Side-chain substitutions in an antibody Fv modelled against a MerR family regulator

The target is a MerR family transcriptional regulator from Pseudomonadota, possibly one domain of it.

Target sequence: MENGNRLPQLAICILEEQTQVTLADLCHACAVHAERIIELVDIGLLEPRGREPARWRFSGASLQRARRALRLQRDIGVDLAGAALALELLDEIESLRARLRALGGE

Starting Fv, with heavy (HC) and light (LC) chains each numbered sequentially: VH: EVQLVESGGGVVQPGGSLRLSCAASGFDFHKYAMSWIRQAPGKGLEWVSGIRRSGYKIYYRDSVKGRFTISRDNSRKTLYLQMNSLRAEDTAVYYCARPPRSLLRSSDRSYWGQGTTVTVSS VL: DIVMTQTPLSLPVTPGEPASISCRSNQDRLSLLQLLGREWYLQKPGQSPRLLIYKASNRDSGVPDRFSGSGAGTDFTLRISRVEAEDVGVYYCMQNISFRLTFGQGTKVDIK

Structure prediction before any mutation:
């Protein structure tokens, strides 16, 4: 019984895919009021599971995305529309970089 | 496919009330902002009201503020417009519309229903 | 309040000729996302409005390639490279700013 337990890495992958962070948790982690997070959801920057704010569940990736949006607004002074554009462009850059790595992986 | 079907239009006297409904299908209704747009006979298109996906932010044109109430039921995939204190100027075809969720995605466009007619006659 | 001004309000056309409709916002500046929130609609007689152009320049499915949209600052333009008889109707521009929608007054396009 020495063939090790491979469950920790699988559990980490499952946890990152699970949406367990509530609106209240996200507000606490980002040090903002609920109105701020609701606005990020309304414009499509964040995509929680659930039909209503009280039932929303966010992933850990959503926490990082919220922090990036808030940092862009604070540090660069863009409005919410500008932050949304910047994040969508950064997503596209990462997608293109991933495709280049796949094509040029040698 | 995206479908928006309005209902609840009719003929009503000035000062009366009507409630419009818009049944949505073919998309995740709770992920989208929704709008009501109207067109009076022989007139142009006029935005009436909008509601964001959470229901947290609601907007009205000034001429209907205080008389009309937009609401949504995400579990029933339905948008509503409660119209009170109706006036002759409110006579129009009322359209339910779904604006884009993201302006950067090329496939994310506006969708409209076929409209429901409201007639306010003295 | 945001006002969208369409010019012209009436546009008689000859089939086969180009046509152009302009829409101007009364705002001093628009962000890139606000410029991308611009649409064009055609309402043919007796019909509901039909989307032609969304996100400033993307043609909707089934819209002929003779229709094109462009924009500069507070102005944006719908062009029809060769007008056909089926193109008659009323054209509307629309601006989406944070899910508040504003329409132009409409341009009635008729055959001469």
């Amino acid at each position: 019984m020495e063939n090790g337990n491979r469950l920790p890495q699988l559990a980490i992958c499952i946890l990152e895919e699970q949406t367990q962070v509530t609106l209240a948790d996200l507000c606490h982690a980002c040090a903002v009021h609920a109105e701020r997070i609701i606005e990020l959801v309304d414009i499509g920057l964040l995509e929680p599971r659930g039909r209503e704010p009280a039932r929303w569940r966010f992933s850990g990736a959503s926490l990082q995305r919220a922090r990036r949006a808030l940092r862009l607004q604070r540090d660069i002074g863009v409005d919410l529309a500008g932050a949304a554009l910047a994040l969508e462009l950064l997503d596209e850059i990462e997608s293109l970089r991933a495709r280049l790595r796949a094509l040029g992986g040698e | 496919e995206v479908q928006l079907v309005e209902s609840g239009g009719g003929v009503v006297q000035p000062g009366g009330s009507l409630r419009l409904s818009c049944a949505a299908s073919g998309f995740d209704f709770h992920k989208y902002a929704m709008s009501w747009i109207r067109q009076a006979p022989g007139k142009g298109l006029e935005w009436v009201s909008g509601i964001r996906r959470s229901g947290y932010k609601i907007y009205y044109r000034d001429s209907v503020k205080g008389r009309f109430t937009i609401s949504r039921d995400n579990s029933r995939k339905t948008l509503y417009l409660q119209m009170n204190s109706l006036r002759a100027e409110d006579t129009a075809v009322y359209y339910c519309a779904r604006p884009p969720r993201s302006l950067l995605r090329s496939s994310d466009r506006s969708y409209w229903g076929q409209g429901t007619t409201v007639t306010v006659s003295s | 309040d945001i006002v969208m001004t369409q010019t012209p309000l009436s546009l008689p056309v000859t089939p086969g000729e180009p046509a152009s409709i302009s829409c101007r916002s009364n705002q001093d500046r628009l962000s890139l996302l606000q410029l991308l929130g611009r649409e064009w609609y055609l309402q043919k007689p007796g019909q509901s409005p039909r989307l032609l152009i969304y996100k400033a320049s993307n043609r909707d499915s089934g819209v002929p390639d003779r229709f094109s949209g462009s924009g500069a600052g507070t102005d944006f333009t719908l062009r029809i490279s060769r007008v056909e008889a089926e193109d008659v109707g009323v054209y509307y521009c629309m601006q989406n700013i944070s899910f508040r929608l504003t329409f132009g007054q409409g341009t009635k396009v008729d055959i001469k």

All structures and effects described here are computed predictions of the binding interface, not measurements.

The first candidate combines HC Lys57→Tyr in CDR-H2 with HC Ser102→Leu in CDR-H3, replacing two residues without steady target contacts. Predicted affinity is essentially unchanged, and the starting design remains the incumbent. The tyrosine hydrogen-bonds to the backbone of target Glu35 and lies against Glu35, Ile38 and Glu39, while the leucine finds no partner. Added contacts evidently need not bring a gain.

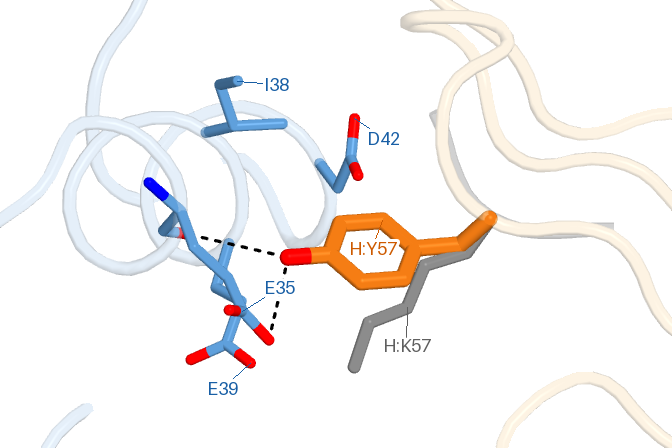
HC Lys57→Tyr near target Glu35, Ile38, Glu39 and Asp42, with the old side chain gray, the new one orange and the target's residues blue. Dashes in these pictures mark polar contacts in a single prediction; the text counts only contacts that most of the models share.

HC Leu104→Ile alters a CDR-H3 residue resting on target Leu85, and the accompanying LC Ser31→Gly removes a side chain that grazes target Ala81. The pair leaves predicted affinity level. The isoleucine reaches target Leu85, Glu88 and Leu89, suggesting that either aliphatic shape suits this helix, and the glycine makes no lasting contact.

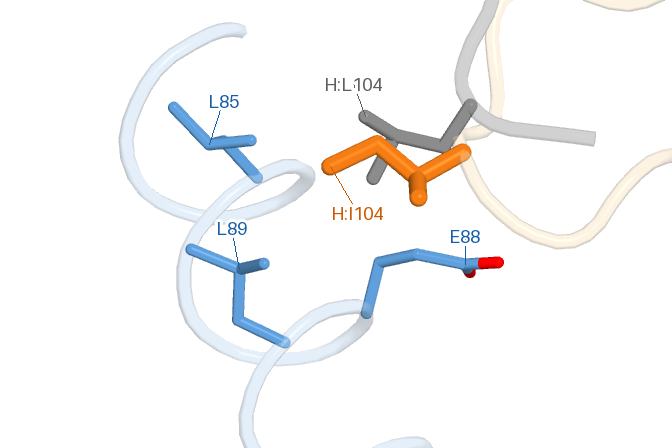
HC Leu104→Ile beside target Leu85, Glu88 and Leu89.

In CDR-H2, HC Arg53→Trp replaces a residue that packs against target Val41 and Asp42 and forms a salt bridge with Glu47. This substitution is predicted to destabilize the complex greatly. No reliable pose emerges, so the cause is uncertain, but a rigid, neutral indole cannot reproduce the ion pair and may fit poorly.

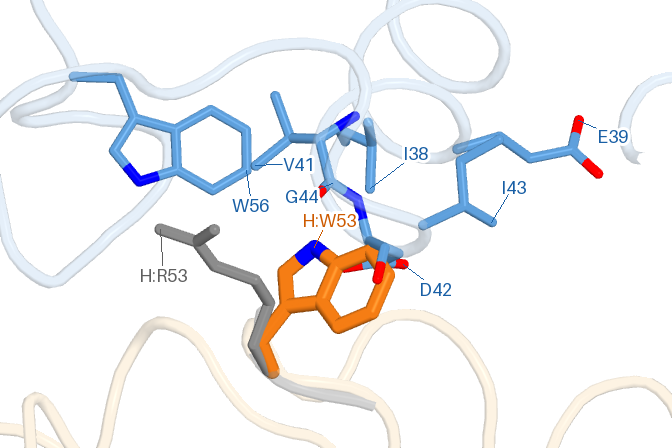
HC Arg53→Trp, overlaid on the earlier design's pose, near target Val41, Asp42 and Trp56.

The neighbouring substitution, HC Arg52→Met, changes a residue lying against target Asp42. Predicted affinity increases, and this candidate becomes the incumbent. Methionine keeps that contact, while HC Tyr56 shifts from target Glu35 to Pro53 and HC Leu104 leaves target Leu85. Because the arginine formed no salt bridge, a neutral chain may provide the same packing without the cost of shielding a charge from water.

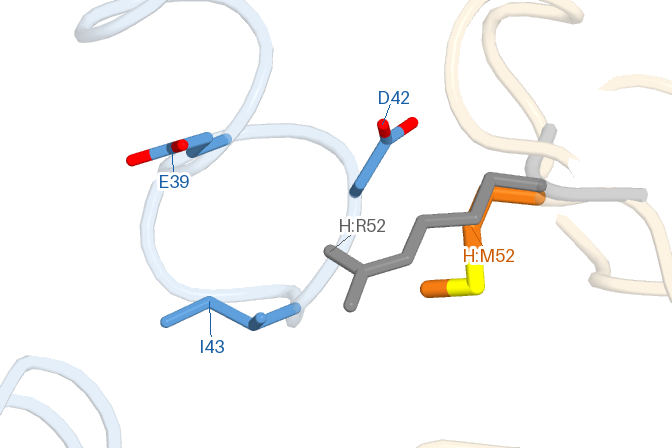
HC Arg52→Met with target Glu39, Asp42 and Ile43.

On this background, HC Lys57→Arg is paired with HC Pro99→Gly. The lysine now forms a salt bridge with target Glu39, whereas the CDR-H3 proline has no steady contact. Together the substitutions are predicted to stabilize the complex, and both are carried forward. The arginine retains the bridge and also reaches target Asp42. The glycine stays clear of the target, but its loop settles differently: HC Ser102 meets target Gly44, and HC Leu103 gains a backbone hydrogen bond to target Ile43 and packs against Ala81. Wider coverage of the acidic helix and a freer loop are both plausible contributors.

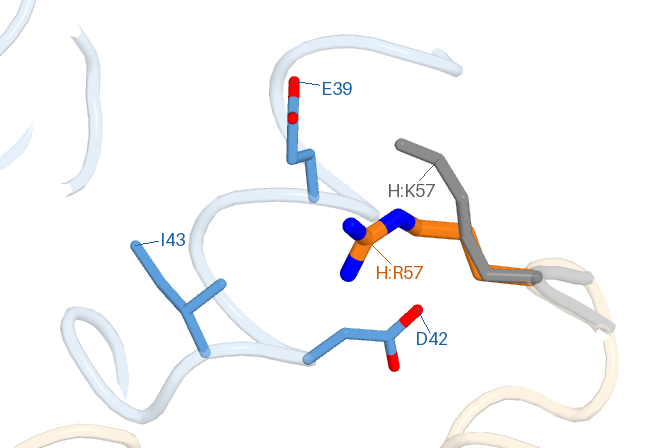
HC Lys57→Arg facing target Glu39, Asp42 and Ile43.

HC Met52→Arg and HC Arg57→Lys restore the starting residues at two positions that touch target Asp42, the latter also bridging to Glu39. Predicted affinity decreases sharply. The restored arginine still meets target Asp42, but the lysine pairs with Glu35, and CDR-H3 loses its packing on target Gly44 and Ala81. HC Gly99 alone therefore seems unable to sustain the incumbent's advantage.

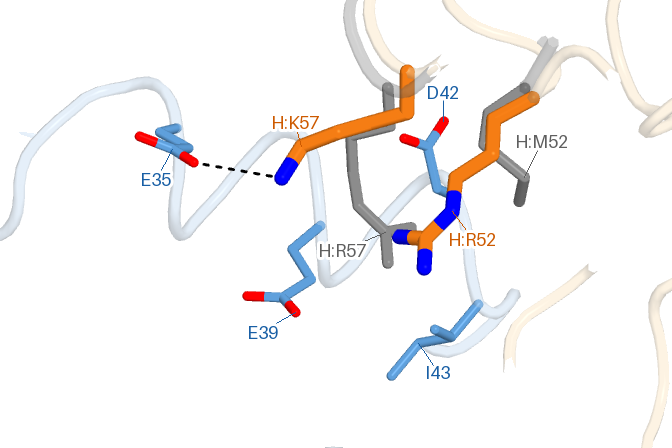
HC Arg57→Lys and HC Met52→Arg near target Glu35, Glu39 and Asp42.

Another candidate joins HC Lys31→Arg, at a CDR-H1 residue that only brushes target Glu47, with HC Arg57→Tyr, at the partner of target Glu39 and Asp42. There is no appreciable change in predicted affinity, so the incumbent stands. The new arginine forms a salt bridge with target Glu47, and the tyrosine again binds the Glu35 backbone and covers Ile38 and Glu39. These contacts may compensate for the lost Glu39 ion pair.

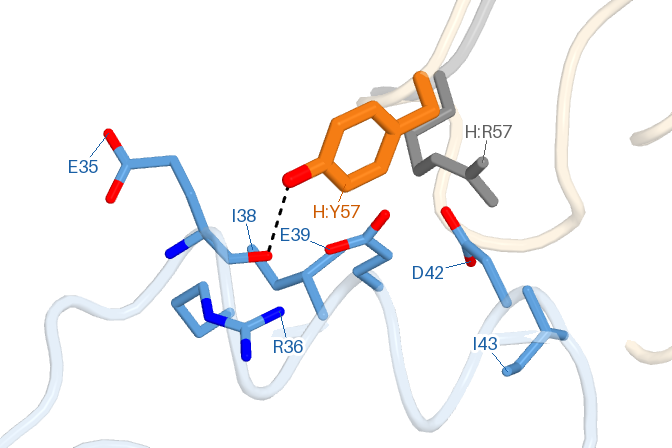
HC Arg57→Tyr alongside target Glu35, Ile38, Glu39 and Asp42.

HC Ser102→Glu and HC Leu104→Gln act on CDR-H3, where the serine touches target Gly44 and the leucine now spans Ala84, Leu85 and Glu88. The combination is predicted to destabilize the complex. The glutamate only skims target Ile43 and Ala81, and the glutamine holds no contact. Lost hydrophobic packing and an added negative charge near an acidic surface could each be responsible.

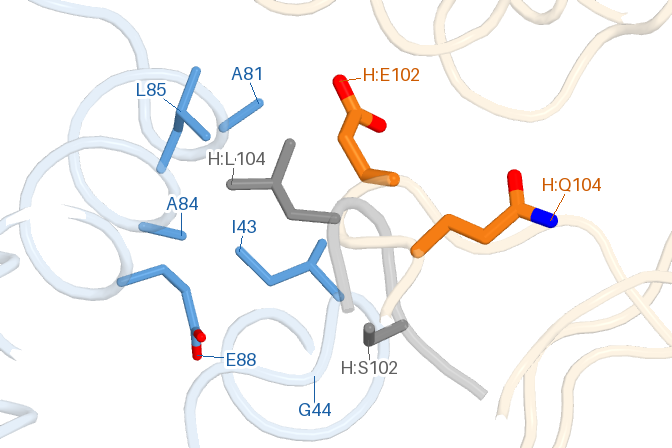
HC Leu104→Gln and HC Ser102→Glu near target Gly44, Ala84, Leu85 and Glu88.

In CDR-L1, LC Leu32→Asp puts a carboxylate in place of a side chain that leans on target Leu85. Predicted affinity holds steady. The aspartate does not engage the target, which implies that the leucine's contact contributes little.

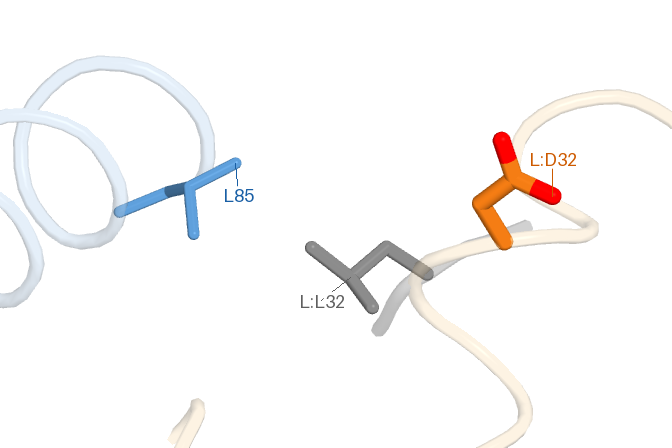
LC Leu32→Asp next to target Leu85.

HC Ser54→Asn enlarges a CDR-H2 residue that hydrogen-bonds to target Asp42 through both backbone and side chain and packs against Trp56. A large decrease in predicted affinity follows. Asparagine keeps only the backbone bond, and the binder also loses its packing on target Val41 and hydrogen bonds to the Arg51 and Ile43 backbones. New contacts elsewhere with target Glu47 and Leu85 do not make up the difference. The site probably requires serine's compact, precisely placed hydroxyl.

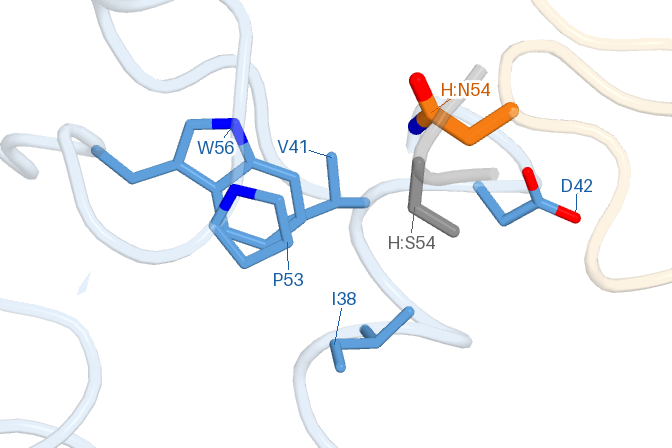
HC Ser54→Asn among target Val41, Asp42, Pro53 and Trp56.

HC Arg105→Trp is tested with LC Leu33→Ala. The CDR-H3 arginine bridges to target Glu88 but lies near the like-charged Arg65, and the CDR-L1 leucine contacts target Ala81. Predicted affinity is about the same. Tryptophan settles on target Leu85 and Glu88, while the alanine falls out of contact. Losing the salt bridge may be balanced by new packing and relief of repulsion.

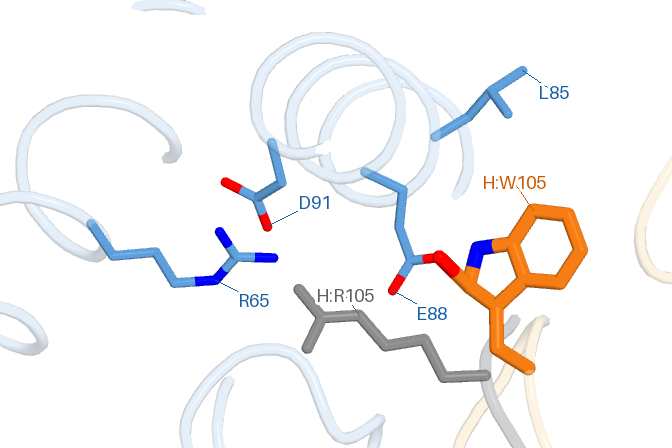
HC Arg105→Trp near target Arg65, Leu85 and Glu88.

HC Arg53→Tyr replaces the partner of target Val41 and Glu47, while HC Arg101→His changes a CDR-H3 residue at the fringe of target Asp42 and Gly44. The complex is predicted to be strongly destabilized, and the candidate has no dependable pose. The resemblance to the tryptophan result points to an aromatic ring at HC position 53, although the histidine may contribute.

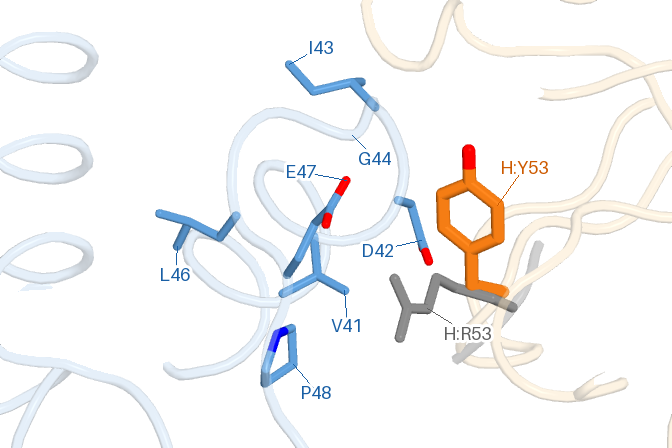
HC Arg53→Tyr near target Val41, Asp42 and Glu47.

LC Leu32→Trp returns to the light-chain contact with target Leu85. It neither stabilizes nor destabilizes the predicted complex appreciably. Like aspartate, tryptophan finds no steady partner, and such different residues being tolerated suggests a peripheral position.

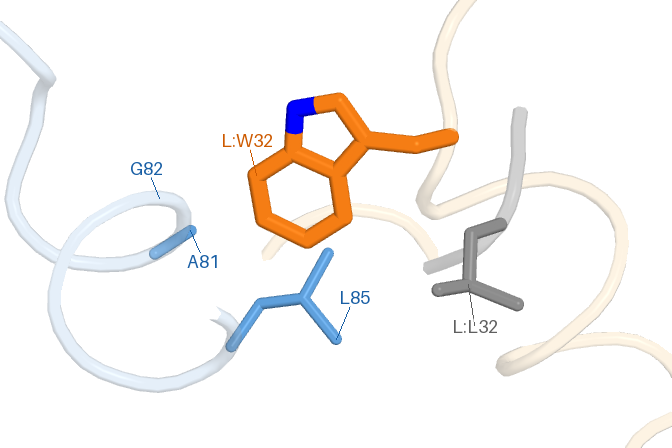
LC Leu32→Trp near target Ala81, Gly82 and Leu85.

HC Arg53→Leu, again at the residue touching target Val41 and Glu47, is combined with LC Phe99→Ser, at a CDR-L3 residue covering target Ile43. Predicted affinity decreases. The leucine packs against target Val41 and Asp42 without a salt bridge, the serine makes no contact, and CDR-H3 loses its hold on target Ile43, Gly44 and Ala81. Either substitution could be responsible, though every replacement of HC Arg53 tried removes its charge and accompanies a decline.

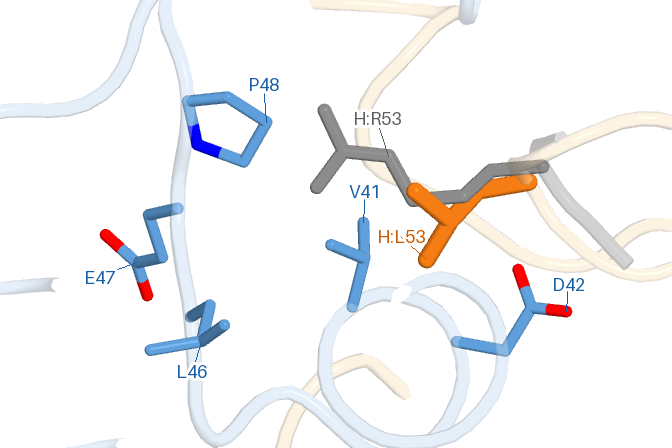
HC Arg53→Leu beside target Val41, Asp42 and Glu47.

LC Leu33→Phe enlarges the residue resting on target Ala81. The effect on predicted affinity is negligible. The ring keeps that contact and adds target Leu85, but, as with alanine, size at this position appears to matter little.

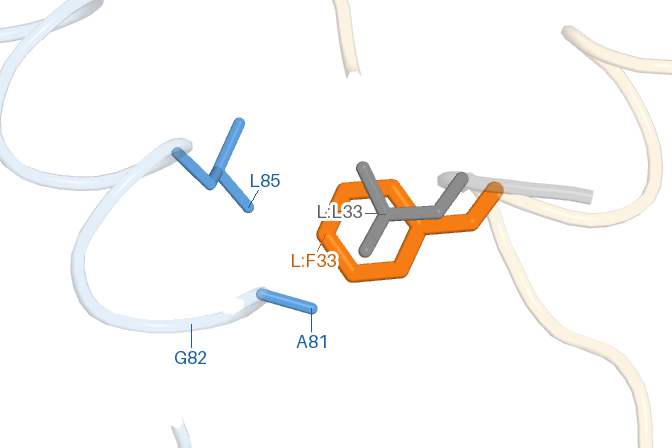
LC Leu33→Phe against target Ala81, Gly82 and Leu85.

The best design overall is thus the incumbent carrying HC Arg52→Met, HC Lys57→Arg and HC Pro99→Gly. Its predicted affinity is far higher than that of the starting Fv, and its interface is modelled with moderate confidence.

Final sequence: VH: EVQLVESGGGVVQPGGSLRLSCAASGFDFHKYAMSWIRQAPGKGLEWVSGIMRSGYRIYYRDSVKGRFTISRDNSRKTLYLQMNSLRAEDTAVYYCARGPRSLLRSSDRSYWGQGTTVTVSS VL: DIVMTQTPLSLPVTPGEPASISCRSNQDRLSLLQLLGREWYLQKPGQSPRLLIYKASNRDSGVPDRFSGSGAGTDFTLRISRVEAEDVGVYYCMQNISFRLTFGQGTKVDIK

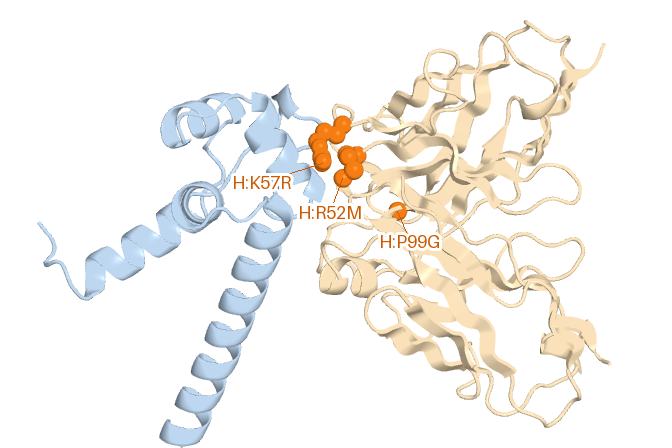
The whole final complex, with the target pale blue, the binder pale orange and side chains that differ from the start as orange spheres.

The predictions favor a binder anchored by CDR-H2 on the acidic stretch from target Glu39 to Glu47. HC Arg53 supplies a long cationic chain for target Glu47, HC Ser54 a small hydroxyl for target Asp42, and HC Met52 neutral packing against that same aspartate. HC Arg57 suits target Glu39, although tyrosine is comparable when accompanied by HC Arg31. CDR-H3, with glycine at HC position 99, appears best served by preserving the backbone bond from HC Leu103 to target Ile43 and an aliphatic residue at HC position 104 for target Leu85. LC positions 32 and 33 are permissive and offer no evident gain. The predictions argue against replacing HC Arg53, especially with an aromatic residue, against asparagine at HC position 54, and against combining HC Glu102 with HC Gln104. Less certainly, they favor keeping the ring of LC Phe99 over target Ile43.